The binder covers a patch of the bacterial ribonuclease P protein component where a helix, several strands and a lysine-rich loop meet. Hydrophobic side chains from the helix and strands lie beside an arginine and an aspartate, so the surface mixes greasy and charged groups. The binder is a 125-residue nanobody whose three binding loops are called CDR1, CDR2 and CDR3.

Target sequence: MKKNGLPKNLIAKNQSNISNLFINGHRLISQSFDLLYLPDQPKLTVLFAASKHFKTHVKKNEAKRLLRELFRKNKTSIPRNLSIALIAKKQIKKQKFTRLENEFTEMVFSAFR

Starting nanobody: QVQLQESGGGTVQPGGSLKLSCSAAPEIADSINIMGWFRQAPGQEREFVAGIVLSIGLTYYADSVKGRFTISRDNAMNAVYLQMNSVKAEDTAVYYCAAKPSRLLSPKAEAYDYWGQGTQVTVSS

Predicted complex (target, then binder):
């Protein structure tokens, strides 16, 4: 139950907050995933999603699990006052994890510094 | 060629219901991530009605239709529906299906890349 290593209060649950992110947010594009973000929020929240190219529940959950691990290991580089969504693309399963970390840190550096 | 195909338009009495459908052609189906509905009444600009993020099912509605209209998607995520309940005279318009490859849902018509030809909805007694 608590073995995924992400606090539940970081996972976005509020429909209006998720809608605001997808309406007013900004998009950063990379090869393995996209990052959506909305600054100036009361606290950090995160949504993990799979693109519609993932056809089965099993494949969607595997992709989301990779995103959760990626975020968990690299979250200290992210400001605390924003909403984020990580959306897995089909390429994510073809990449070494260190490659995903490089994609993530490059996106965060360009957007937040 | 037709990339989005609407159906289900027609005449309905005030307070009645109508269901619109829109299907994406195979050529664009794998590339689109957002589908939605806009409408245009005579003499007015095209206005947003409802949208859905296909991958996660997140929906968004214009205030004027919230609580009366419901957008939904099919299991293959290549079609959307607009269930119109408790319709009013002000709902009379041509309804357009729209789609885009980006992941951001927008209420702005200029953000959408694909458009249907429109289907007329007329609310009359």

Residues are numbered sequentially along each chain, not by an antibody scheme. Every structure and every effect on binding here is a computed estimate, plausible perhaps, but never measured. Each candidate makes one replacement in the parent sequence, meaning the best nanobody so far, and is compared with it.

## Candidate 1

Problem: In CDR3, L105 rests against target I23 and forms a backbone-to-backbone hydrogen bond with target F22. What does L to H at position 105 do?

Solution: Predicted affinity decreases sharply. No reliable pose emerges, so the new contacts are unknown. In this parent sequence, a polar ring may be a poor substitute for leucine's hydrophobic contact.

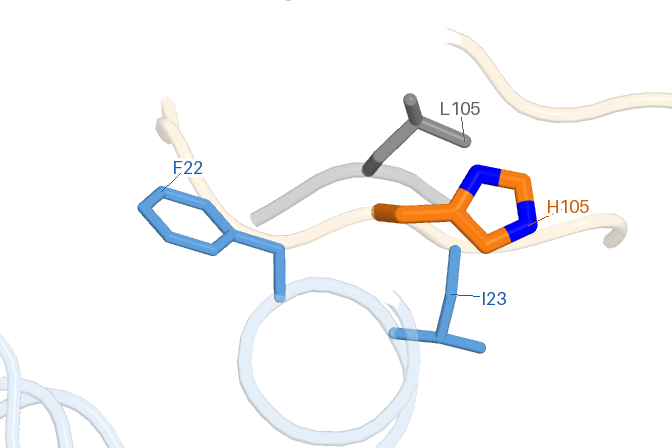
L to H at position 105, overlaid on the parent's pose, with the old side chain gray, the new one orange and target F22 and I23 blue. In every panel, a dashed line is a polar contact in that particular model; the text counts only contacts that most of the models share.

## Candidate 2

Problem: Y60 in CDR2 also leans on target I23. How does Y to F at position 60 fare?

Solution: It scores below the parent sequence, and its placement on the target is uncertain. Only the hydroxyl is removed, which suggests that this group matters, although the parent's contacts do not show why.

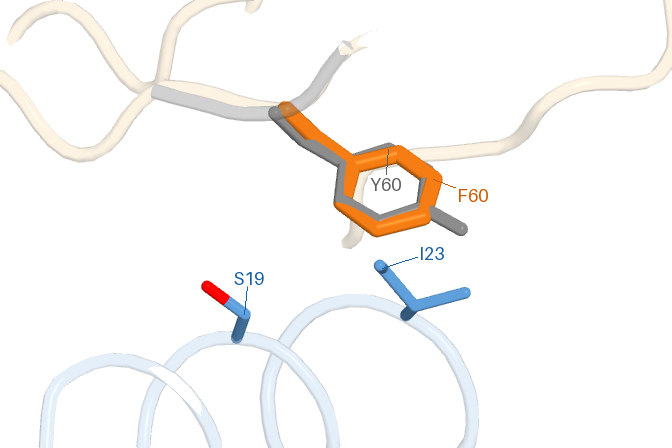
Y to F at position 60, with target S19 and I23.

## Candidate 3

Problem: D30 in CDR1 makes a backbone hydrogen bond to target H53. What follows from D to S at position 30?

Solution: The replacement is predicted to diminish binding greatly, leaving no dependable pose. Serine keeps the backbone but lacks the negative charge, which may be useful beside the target's lysine-rich loop.

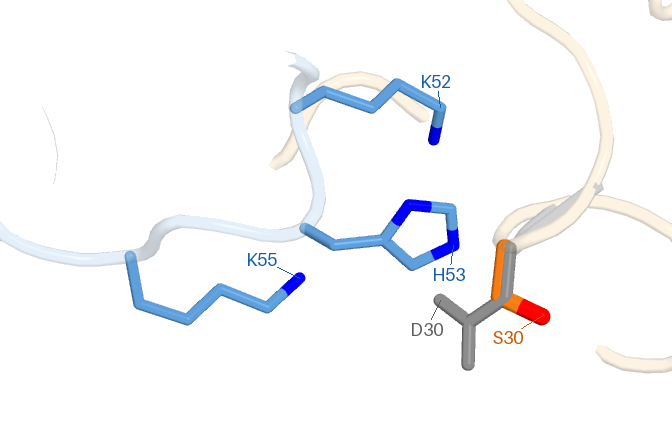
D to S at position 30, overlaid on the parent's pose near target K52, H53 and K55.

## Candidate 4

Problem: The backbone of A29 in CDR1 hydrogen-bonds to target K52. What is the effect of A to D at position 29?

Solution: The candidate scores far below the parent sequence and cannot be placed with confidence. An acid near a lysine looks attractive, but the larger, charged side chain may disturb the shape of CDR1.

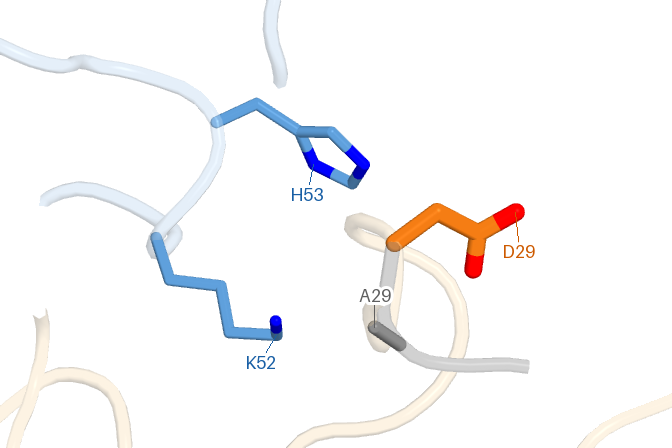
A to D at position 29, overlaid on the parent's pose near target K52 and H53.

## Candidate 5

Problem: S55 in CDR2 sits against target S51 and K52. What happens with S to R at position 55?

Solution: Predicted affinity decreases steeply, and the bound arrangement is unresolved. Arginine plausibly brings too much bulk to this spot, along with a positive charge next to the target lysine.

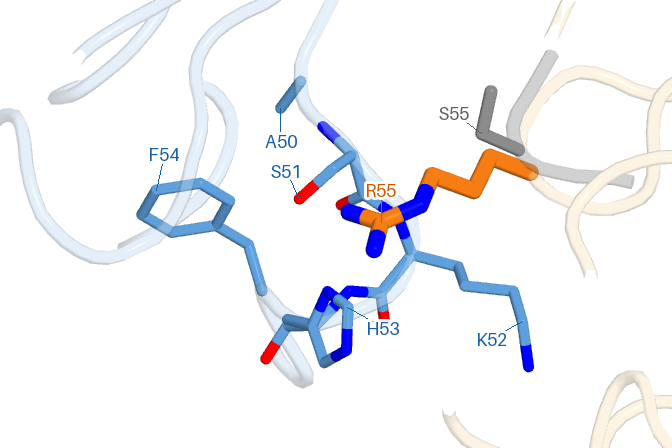
S to R at position 55, overlaid on the parent's pose near target S51, K52 and H53.

## Candidate 6

Problem: S102 in CDR3 only grazes target R27. How does S to K at position 102 compare?

Solution: It scores far below the parent sequence. There is no trustworthy pose to inspect, but repulsion between the new lysine and the target arginine is a reasonable guess.

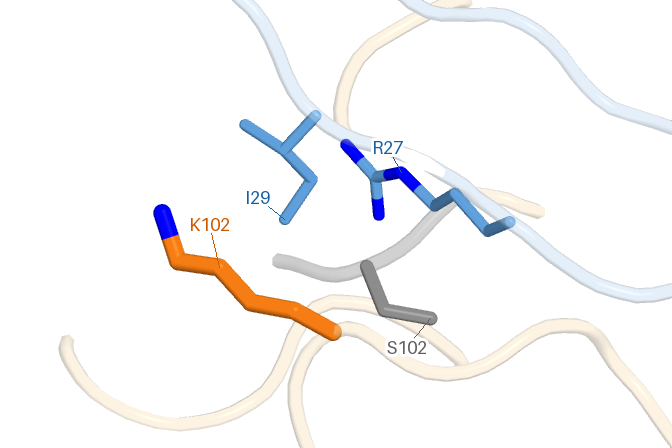
S to K at position 102, with target R27 and I29.

## Candidate 7

Problem: L104 in CDR3 nestles among target F22, G25 and L36. What does L to F at position 104 do?

Solution: A large decrease in predicted affinity follows, with no clear docking position. Both residues are hydrophobic, so the site probably selects for leucine's size and branched shape.

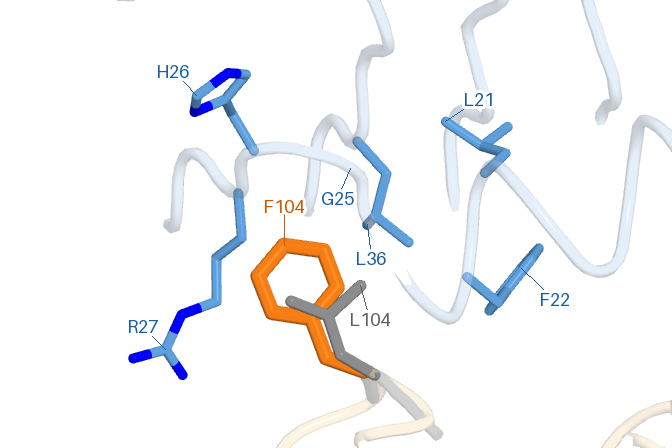
L to F at position 104, with target F22, G25 and L36.

## Candidate 8

Problem: Binder D30, with its backbone bond to target H53, is varied again. What comes of D to T at position 30?

Solution: Threonine is predicted to diminish binding severely, and its contacts cannot be read reliably. Two neutral hydroxyl residues now give the same result, strengthening the inference that the carboxylate matters.

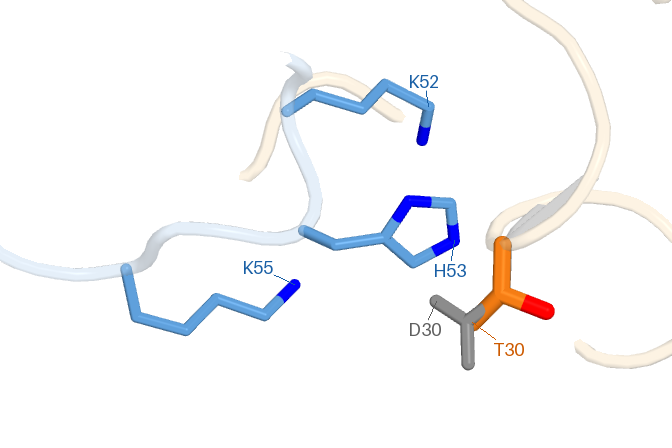
D to T at position 30, overlaid on the parent's pose near target K52, H53 and K55.

## Candidate 9

Problem: R103 in CDR3 touches target D34 and I87, forming a salt bridge with D34 while lying near the positive target R27. What does reversing the charge, R to E at position 103, do?

Solution: Predicted affinity increases, and this candidate becomes the parent sequence. E103 forms a salt bridge with target R27 and contacts D34, L36 and I87, while binder L104 gains contact with R27. Pairing with the arginine apparently outweighs the new like-charge approach to D34.

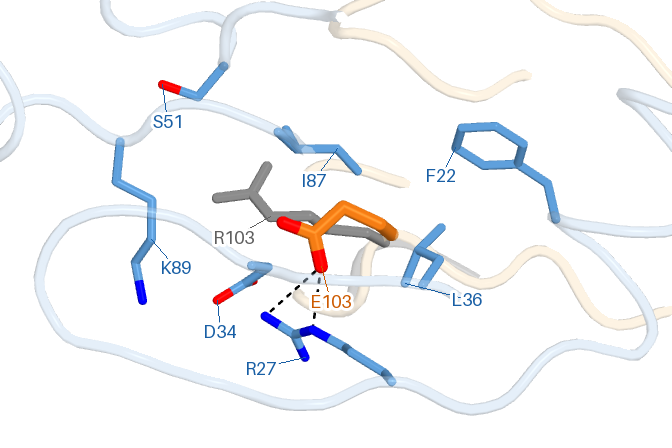
R to E at position 103, with target R27, D34, L36 and I87.

## Candidate 10

Problem: Binder L105 still touches target I23 and bonds to the backbone of target F22. How does L to R at position 105 fare?

Solution: It scores far below the parent sequence and yields no convincing pose. A long, charged side chain may be ill suited to this hydrophobic end of the target helix.

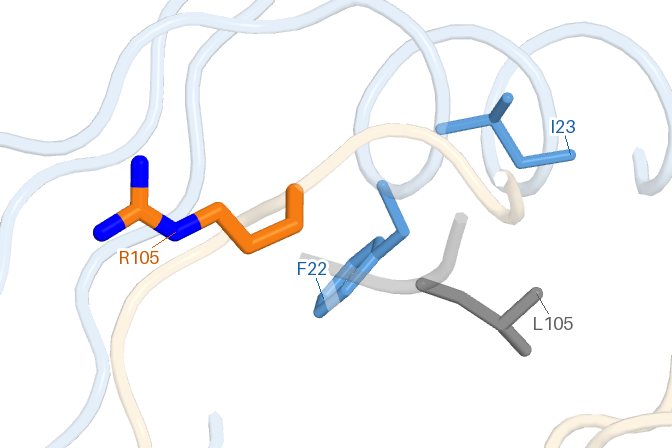
L to R at position 105, overlaid on the parent's pose near target F22 and I23.

## Candidate 11

Problem: Binder E103 pairs with target R27 and lies against D34, L36 and I87. What follows from E to W at position 103?

Solution: Predicted affinity decreases greatly. Tryptophan contacts target F22, S51 and I87, but the salt bridge to R27 disappears, as does binder L104's contact with that arginine. Binder D30 gains a salt bridge to target K55, which seemingly cannot offset the added bulk and lost charge.

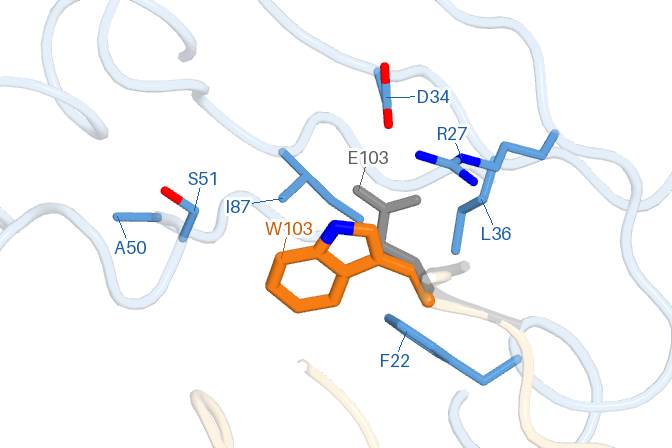
E to W at position 103, with target F22, R27, S51 and I87.

## Candidate 12

Problem: Binder S55 lies against target S51 and K52. What is the effect of S to A at position 55?

Solution: The replacement is predicted to boost binding and joins E103 in the parent sequence. A55 keeps only the S51 contact, and framework M77 no longer touches target K52. However, binder D30, S102 and L104 gain packing against target H53, R27 and H26, respectively. Removing the hydroxyl may let the loops settle more closely.

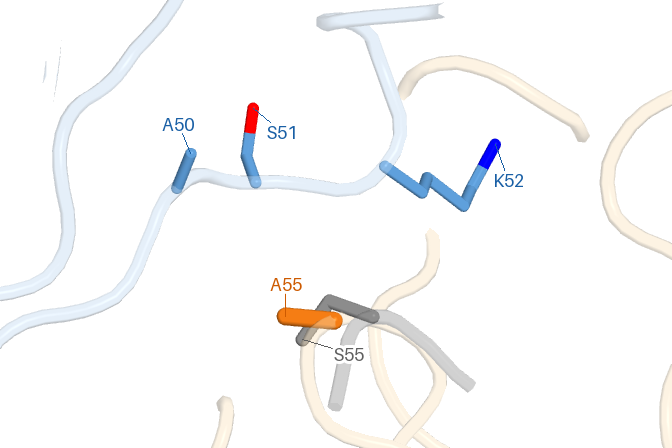
S to A at position 55, with target A50, S51 and K52.

## Candidate 13

Problem: Binder L104 now contacts target F22, G25, H26, R27 and L36. What happens with L to H at position 104?

Solution: The candidate scores far below the parent sequence. Histidine trades those contacts for target I23, touching it and hydrogen-bonding to its backbone, and binder E103 loses its packing against target D34. The polar ring appears unable to fill leucine's hydrophobic seat.

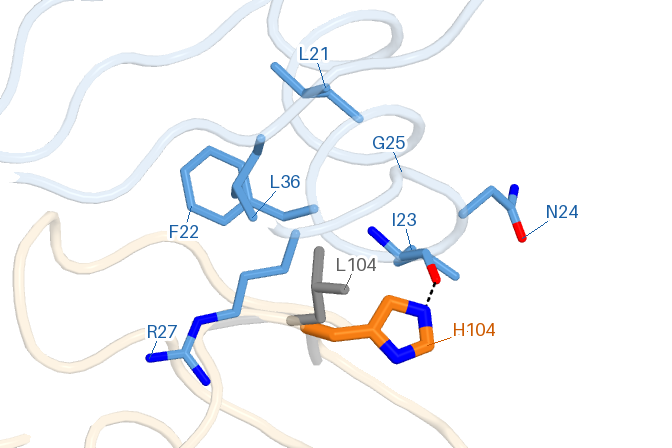
L to H at position 104, with target F22, I23, G25, R27 and L36.

## Candidate 14

Problem: In the current parent sequence, L105 keeps its backbone bond to target F22 but no longer rests on target I23. What does L to G at position 105 do?

Solution: Predicted affinity decreases, although the backbone bond survives. The contacts do not explain this; glycine may make CDR3 too flexible.

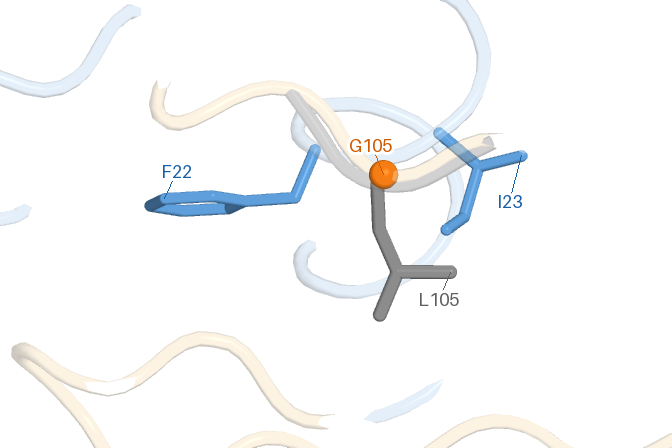
L to G at position 105, with target F22 and I23.

## Candidate 15

Problem: With E103 and A55 in the binder, L104 touches target F22, G25, H26, R27 and L36. How does L to F at position 104 fare in this setting?

Solution: Again it is predicted to diminish binding greatly. Phenylalanine reaches the same residues, but binder S102 and E103 lose their packing against target R27 and D34, respectively. The larger ring probably displaces its neighbors.

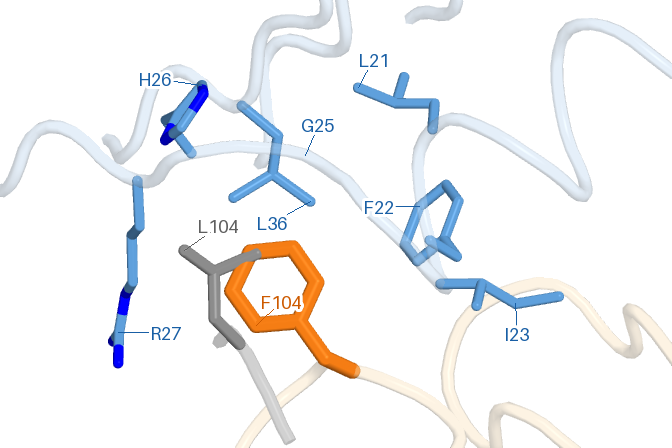
L to F at position 104, with target F22, G25, H26, R27 and L36.

## Candidate 16

Problem: Binder E103 bridges to target R27, touches L36 and I87, and presses against the like-charged D34. What comes of E to L at position 103?

Solution: It scores below the parent sequence. Leucine touches all those residues but cannot form the salt bridge, and binder S102 loses contact with target R27. The charge pair seems worth more than relief from repulsion.

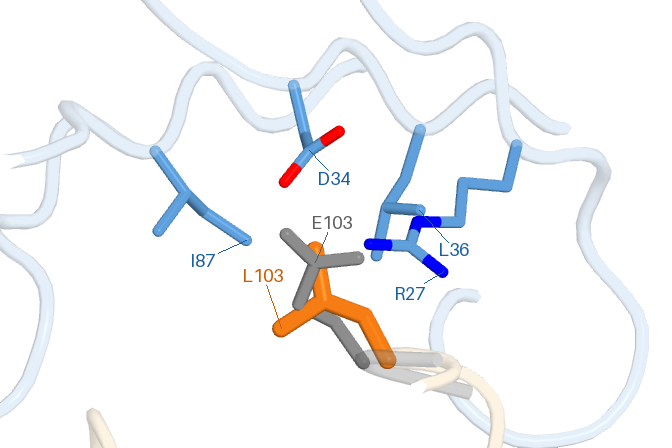
E to L at position 103, with target R27, D34, L36 and I87.

## Candidate 17

Problem: Binder L105 holds target F22 through its backbone bond. What does L to H at position 105 do alongside E103 and A55?

Solution: Predicted affinity increases, and the replacement is kept. H105 preserves the backbone bond and restores contact with target I23. Elsewhere, binder D30 gains a salt bridge to target K90, binder Y60 hydrogen-bonds to the backbone of target S19, and the backbone of binder P101 bonds to target R27. The same replacement scores far below its parent in candidate 1, so the intervening changes presumably seat the nanobody in a way that accommodates histidine.

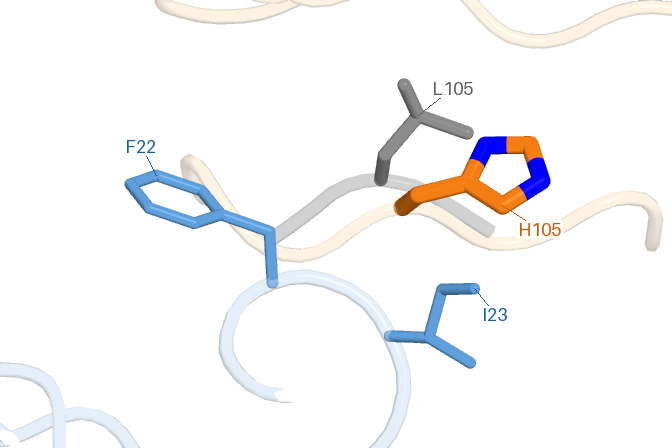
L to H at position 105, with target F22 and I23.

## What the predictions favor

Candidate 17 is the best design overall and scores far above the starting nanobody, with a confidently modelled interface. It carries S to A at position 55, R to E at position 103 and L to H at position 105.

Final nanobody: QVQLQESGGGTVQPGGSLKLSCSAAPEIADSINIMGWFRQAPGQEREFVAGIVLAIGLTYYADSVKGRFTISRDNAMNAVYLQMNSVKAEDTAVYYCAAKPSELHSPKAEAYDYWGQGTQVTVSS

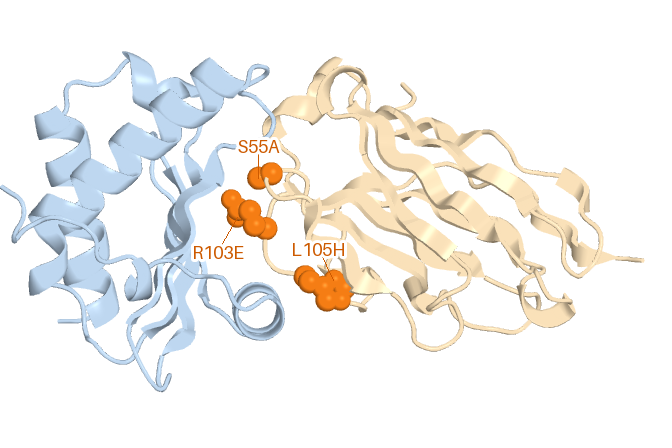
The whole final complex, with the target pale blue, the binder pale orange and the side chains that differ from the start as orange spheres.

The predictions favor hydrophobic cover around target F22, supplied by binder V53, I56, L58 and L104. Of these, only position 104 is varied, and leucine is strongly preferred there to phenylalanine or histidine. Target R27 is the other hub, contacted by binder residues 101 to 104. It favors glutamate at position 103 over arginine, leucine or tryptophan, and serine at 102 over lysine.

Around this core, the models prefer a binder with aspartate at 30 near the target's lysines, a small alanine at 55, and tyrosine with its hydroxyl at 60. Alanine is preferred to aspartate at 29, so adding acid is no general recipe. Position 105 bonds to the target backbone and favors histidine only once the other two replacements are present, while arginine and glycine each score below leucine. Overall, the predictions argue against positive charges beside target R27 or K52, large aromatic rings at binder positions 103 and 104, and removal of the acids at 30 and 103.